The target is a bacterial FeoA domain-containing protein, from a family associated with ferrous iron transport. The binding site spans several strands and their adjoining loops, and the binder is a helical, 77-residue miniprotein.

Target sequence: MGKIEAAFHKRLKECPDQTVRLLVRVTGDISQATTRLTELGATVLRSFTLTDTVAVTCSGSTAAALLQEPWVQAIEEDRQVFTQSNGAENQGSSQGGKHDRNQDRVCTG

Starting binder: MELVEELIKKLKQFFENRGSNFENFLIIFIKELEENMSDEAISEIRQFLKRAEKGEVTISEILDIFEKIIEYAKENQ

At the outset, the binder's fourth helix lies against target Leu23, Phe48 and Leu50, with salt bridges to Arg46. Its first helix meets target Arg25 and Thr51, while binder Val57 and Ile59 form backbone hydrogen bonds with the target's Asp78–Val81 loop. Structures and outcomes here are all predictions, with no measured affinity behind them. Each step modifies the baseline, the best design so far.

## Step 1: F15V+G19F

Binder Phe15, in the first helix, rests on target Arg25 and Thr51; Gly19, in the following loop, has no stable partner. The modelled interface improves, and both substitutions are kept. Val15 retains Thr51, while Phe19 reaches target Leu23 and Glu76. The ring probably covers exposed hydrophobic surface, though the two contributions cannot be separated here.

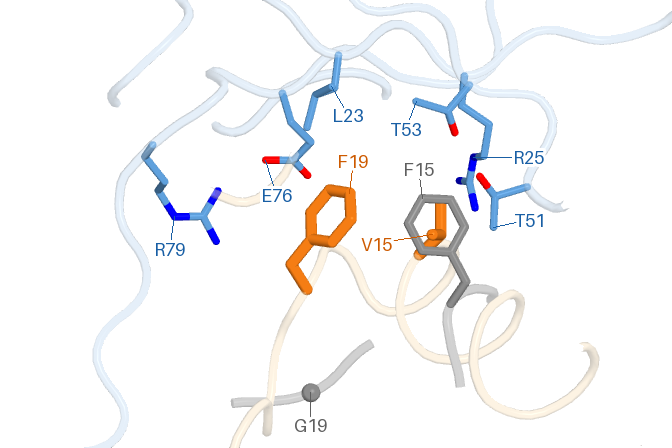
F15V+G19F near target Leu23, Arg25, Thr51 and Glu76, with old side chains gray, new ones orange and target residues blue. Each close-up shows one of several predicted models, with close polar atoms joined by dashes; the text counts only contacts that most of the models share.

## Step 2: E16R+R18L

Binder Glu16 only grazes target Arg25. Arg18, in the loop, hydrogen-bonds to the target's Gly2 backbone, touches Ile4 and pairs with Glu76. Here the modelled interface deteriorates. Arg16 stays peripheral and Leu18 merely brushes Glu76 and Arg79, so the lost polar contacts are the likely cost.

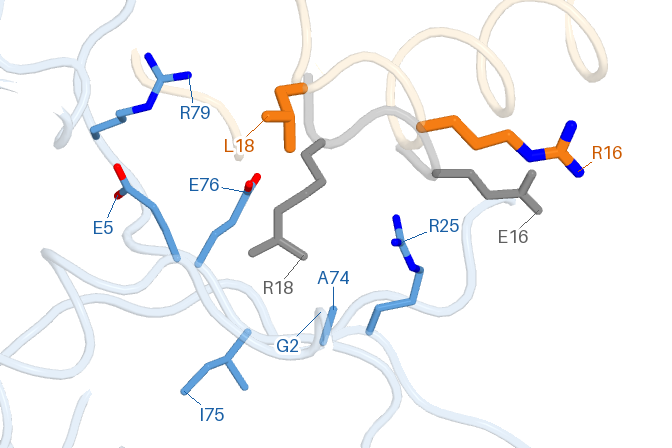
E16R+R18L near target Gly2, Arg25, Glu76 and Arg79.

## Step 3: K12R+I59L

Binder Lys12 scarcely reaches target Leu50 and Thr51, while Ile59, opening the fourth helix, sits against Leu23, Arg79 and Val81. The pair improves the modelled interface and joins the baseline. Leu59 reproduces isoleucine's contacts. Arg12 hydrogen-bonds to the Leu50 backbone, leans on Thr51 and forms a salt bridge with target Asp52, making it the likelier, though unproven, contributor.

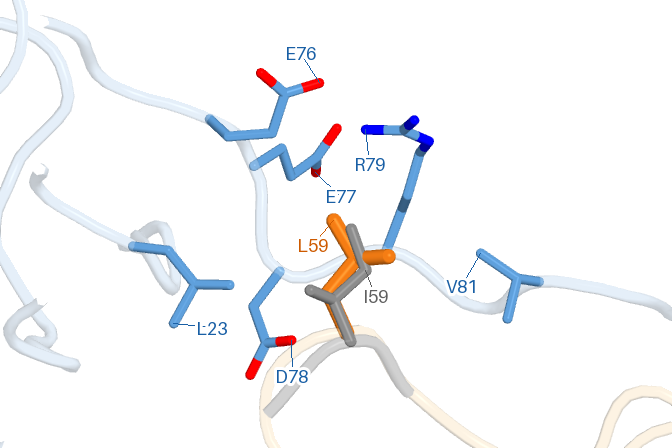
I59L among target Leu23, Asp78, Arg79 and Val81.

## Step 4: R18Q+G55L

Binder Arg18 holds target Gly2, Ile4 and Glu76, and loop residue Gly55 bonds through its backbone to target Gln80. The modelled interface deteriorates. The pose shifts, with both new residues against target Val81 and Phe82, while binder Leu11 loses Thr51 and Arg12 loses its polar contacts. The new packing apparently cannot repay those losses.

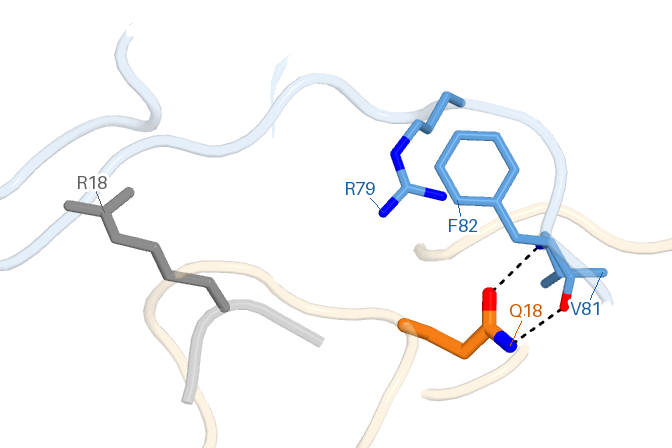
R18Q near target Arg79, Val81 and Phe82, with the old binder superposed on the new pose.

## Step 5: R18K+E53K

Lysine replaces both binder Arg18, partner of target Glu76, and third-helix Glu53, which skims target Thr83 and Ser85. The result is a poorer modelled interface. Lys18 keeps the Gly2 bond but loses Ile4 and Glu76, and Lys53 hardly engages. Positive charge alone may not replace arginine's branched tip, although Lys53 could share the blame.

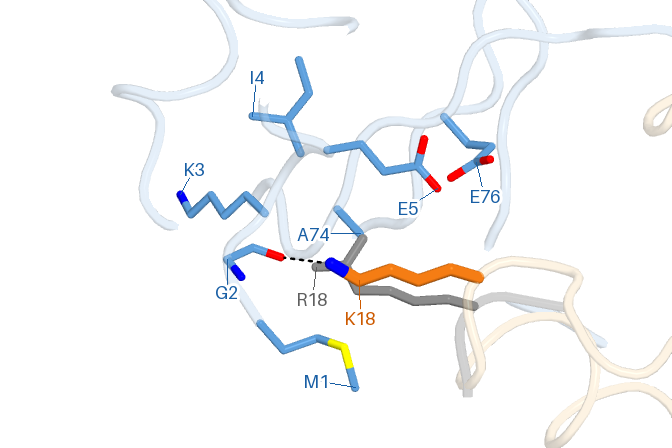
R18K near target Gly2, Ile4 and Glu76.

## Step 6: L11N

Binder Leu11, in the first helix, lies against target Thr51. With asparagine, the modelled interface deteriorates. The contact persists, so the cause is not obvious; a polar amide may be less suited to this packed position.

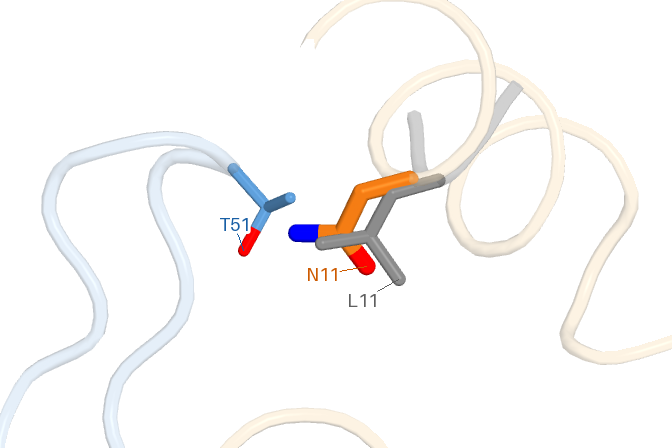
L11N beside target Thr51.

## Step 7: F19A

Binder Phe19 covers target Leu23 and Glu76. Trimming it makes the modelled interface worse. Ala19 touches target Val81 instead, while binder Arg12 loses Asp52 and Arg18 loses Gly2 and Ile4. The ring seems both to supply packing and to steady its neighbours.

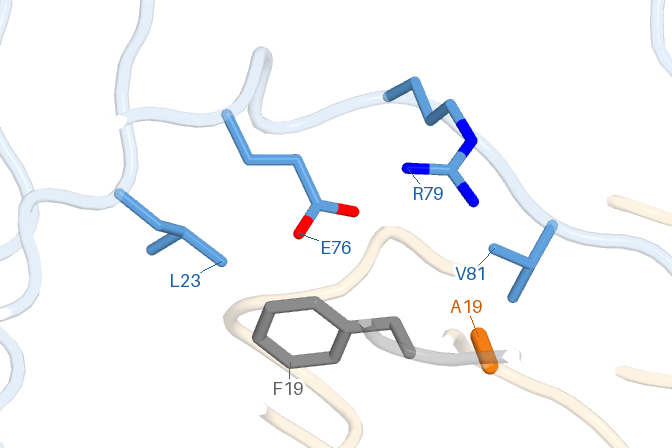
F19A near target Leu23, Glu76 and Val81.

## Step 8: F22K

Binder Phe22, in the second helix, leans on target Val81 and Thr83. The modelled interface deteriorates. Lys22 finds no lasting partner, suggesting that a flexible, charged chain cannot reproduce the ring's nonpolar packing.

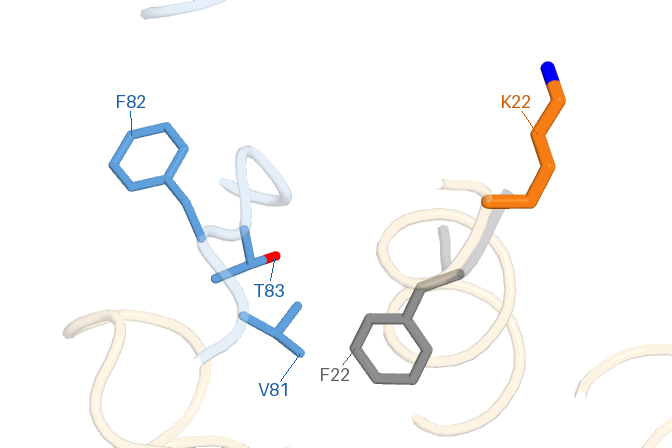
F22K near target Val81, Phe82 and Thr83.

## Step 9: F22Y+L63F

Binder Phe22 meets target Val81 and Thr83, and fourth-helix Leu63 meets target Phe48 and Thr53. Together the substitutions degrade the modelled interface. Phe63 adds target Leu23 and Thr51, but Tyr22 only grazes Glu76, and binder Arg18 loses its salt bridge. Either the hydroxyl or the extra bulk could disturb the fit.

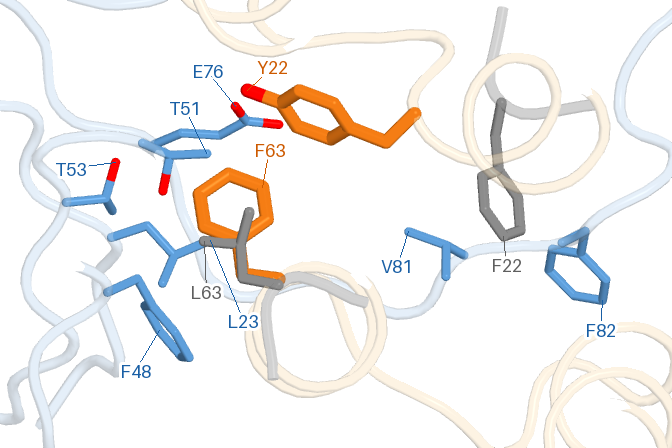
F22Y+L63F near target Leu23, Phe48, Glu76 and Val81.

## Step 10: R18Q+S60R

Binder Arg18 pairs with target Glu76; Ser60, in the fourth helix, touches target Phe48 and hydrogen-bonds to Asp78. The modelled interface deteriorates. Arg60 forms a salt bridge with Asp78 and reaches Ala55, but Gln18 is nearly detached and binder Arg12 loses Asp52. Those losses plausibly outweigh the gain, leaving Arg60's own merit unresolved.

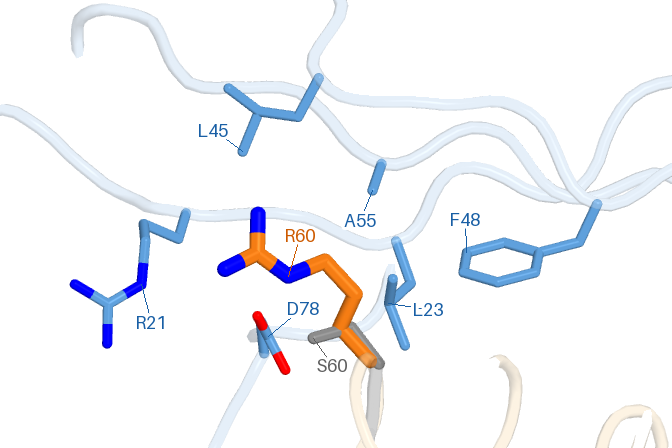
S60R near target Phe48, Ala55 and Asp78.

## Step 11: V57K

Binder Val57, in the loop before the fourth helix, bonds backbone to backbone with target Val81. Lysine gives a worse modelled interface. That bond survives, but binder Leu11, Arg12 and Arg18 lose contacts, so valine may help indirectly by setting the loop's shape.

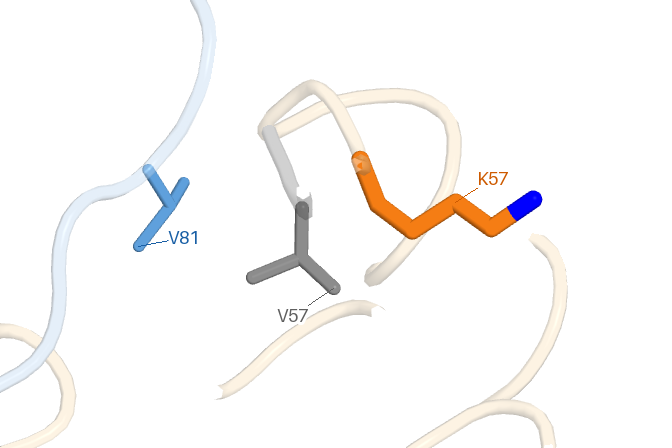
V57K beside target Val81.

## Step 12: L63Y

Binder Leu63 nestles against target Phe48 and Thr53. The modelled interface deteriorates. Tyr63 also reaches target Leu23 and Thr51, but binder Phe19 loses Leu23, and Arg18 leaves Gly2 and Ile4 and nears the like-charged target Arg79. An aromatic ring here probably displaces useful contacts.

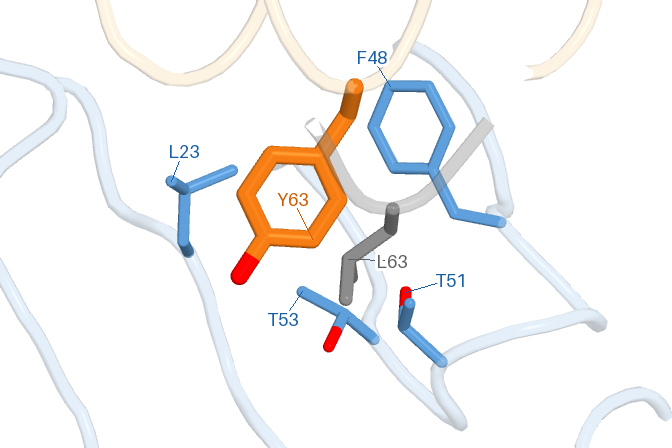
L63Y among target Leu23, Phe48, Thr51 and Thr53.

## Step 13: E23V+T58V

Binder Glu23, in the second helix, touches target Thr83 and Gln84 and bonds to the latter's backbone; loop residue Thr58 skims Asp78, Arg79 and Gln80. With both valines, the modelled interface deteriorates. Val58 packs against that stretch, but Val23 keeps only Thr83, and binder Arg12 and Arg18 lose their salt bridges. Trading polar bonds for packing seems unprofitable here.

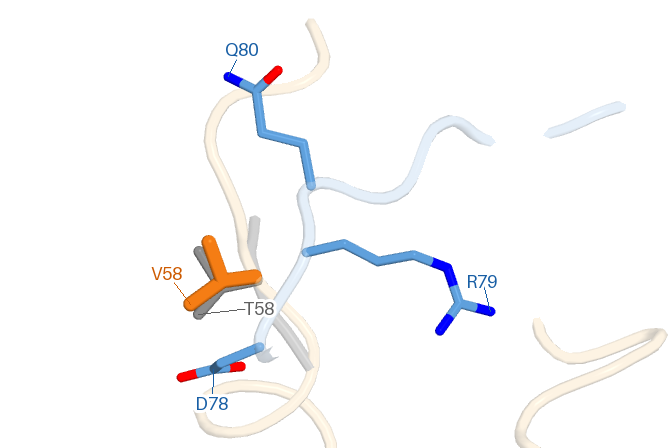
T58V beside target Asp78, Arg79 and Gln80.

## Step 14: E53F

Binder Glu53 has only glancing contact with target Thr83 and Ser85. The modelled interface improves greatly, and the substitution is carried forward. Phe53 settles against target Phe82, and binder Glu56 gains packing and a hydrogen bond with Gln80. Aromatic pairing probably secures this target loop.

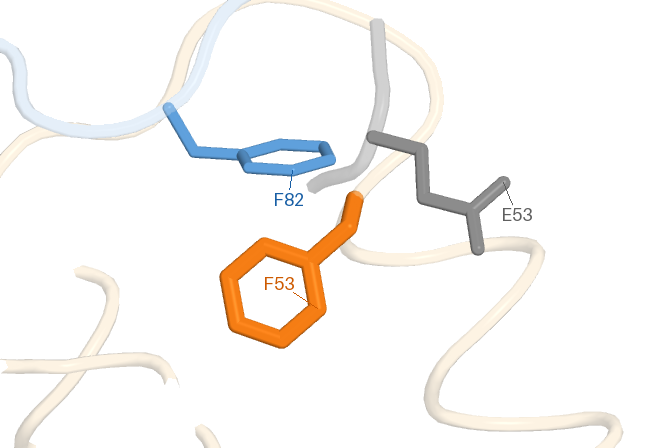
E53F beside target Phe82, with the old binder superposed on the new pose.

## Step 15: F53K+D64T

Binder Phe53 contacts target Phe82, and fourth-helix Asp64 forms a salt bridge with target Arg46. The modelled interface deteriorates sharply. Lys53 only brushes Thr83, while Thr64 hydrogen-bonds to Arg46. Either loss could matter, and this pair cannot distinguish them.

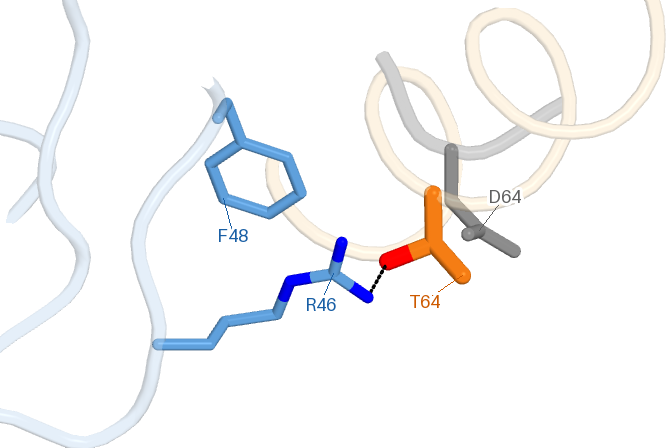
D64T near target Arg46 and Phe48.

## Step 16: E16R+E71N

Binder Glu16 grazes target Arg25, and fourth-helix Glu71 has no regular partner. The modelled interface is essentially unchanged, so the baseline stands. Neither replacement engages further, though binder Glu56 loses its bond to Gln80. This tolerance points to R18L as the likelier liability in step 2.

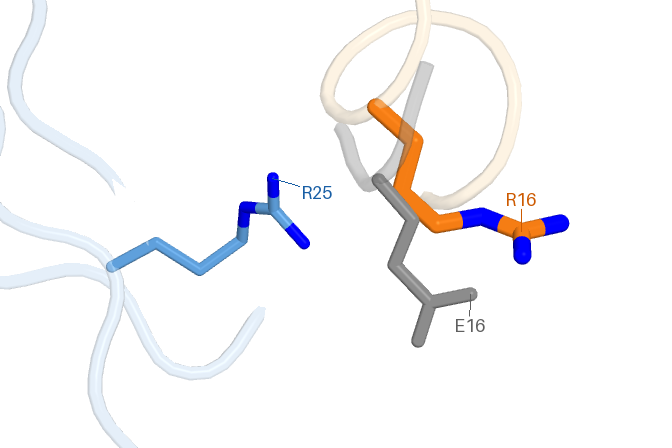
E16R near target Arg25.

## Step 17: I8T

Binder Ile8, in the first helix, touches target Leu50. Threonine leaves the modelled interface about level and is not adopted. It preserves the contact, presumably because a smaller branched side chain suffices here.

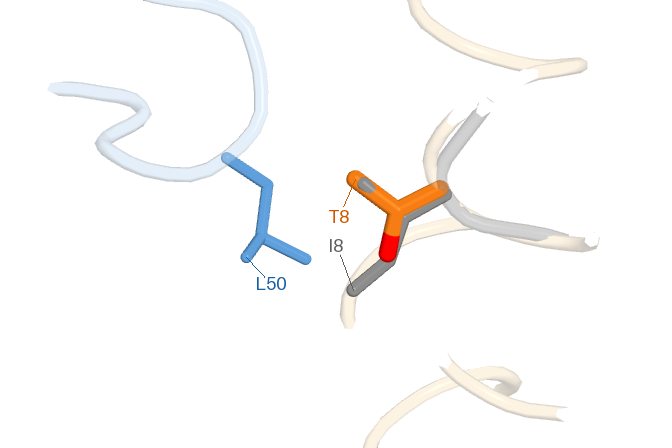
I8T beside target Leu50.

## Step 18: F53K

Binder Phe53, resting on target Phe82, now changes alone. A large deterioration of the modelled interface follows. Lys53 scarcely reaches target Thr83 and Asn86, and binder Glu56 releases Gln80. This substitution is enough to account for step 15, supporting the importance of the aromatic contact.

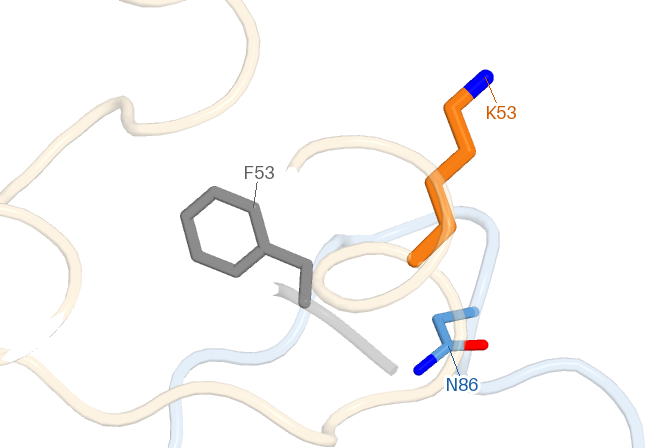
F53K near target Asn86, with the old binder superposed on the new pose.

## Step 19: D64T

Binder Asp64 packs against and pairs with target Arg46. The modelled interface holds roughly steady, and the baseline is retained. Thr64 offers a hydrogen bond instead, perhaps sufficient because binder Glu67 also pairs with Arg46.

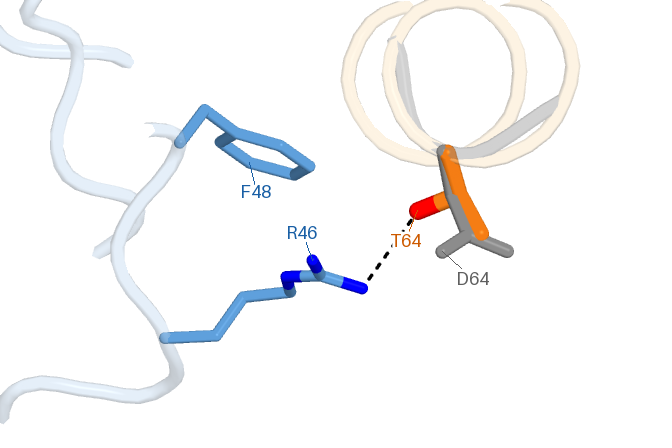
D64T near target Arg46 and Phe48.

## The resulting design

The best design comes from step 14 and carries K12R+F15V+G19F+E53F+I59L. Its modelled interface is confidently predicted and far better than the starting one.

Final binder: MELVEELIKKLRQFVENRFSNFENFLIIFIKELEENMSDEAISEIRQFLKRAFKGEVTLSEILDIFEKIIEYAKENQ

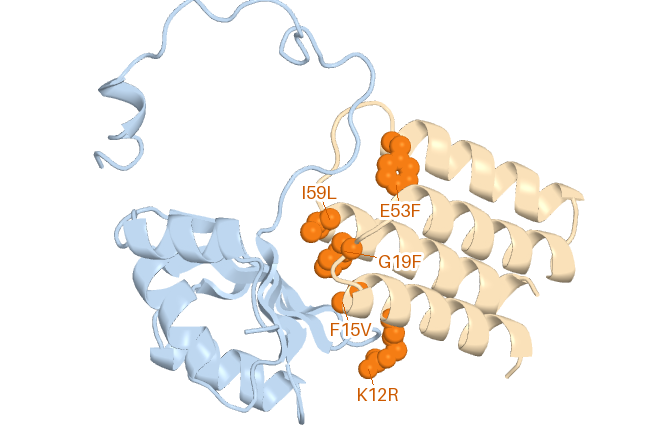
The final complex, with the target pale blue, the binder pale orange and side chains that differ from the start as orange spheres.

## What the target wants

The predictions most clearly favor phenylalanine at binder position 53, against target Phe82, and at 19, over Leu23 and Glu76. They also favor aliphatic side chains at binder positions 11, 57 and 63, with Val15 and Leu59 accepted as parts of paired substitutions. Binder Val57, Leu59 and Ser60 hydrogen-bond to the target's Asp78–Val81 loop, while Glu67 pairs with Arg46.

Arginines at binder positions 12 and 18 appear well matched to target Asp52 and Glu76, though neither is tested alone. Positions 8, 16, 64 and 71 tolerate the substitutions tried. The models argue against lysine at 22, 53 or 57, asparagine at 11, alanine at 19 and aromatic bulk at 63, and against new contacts that come at the expense of existing ones.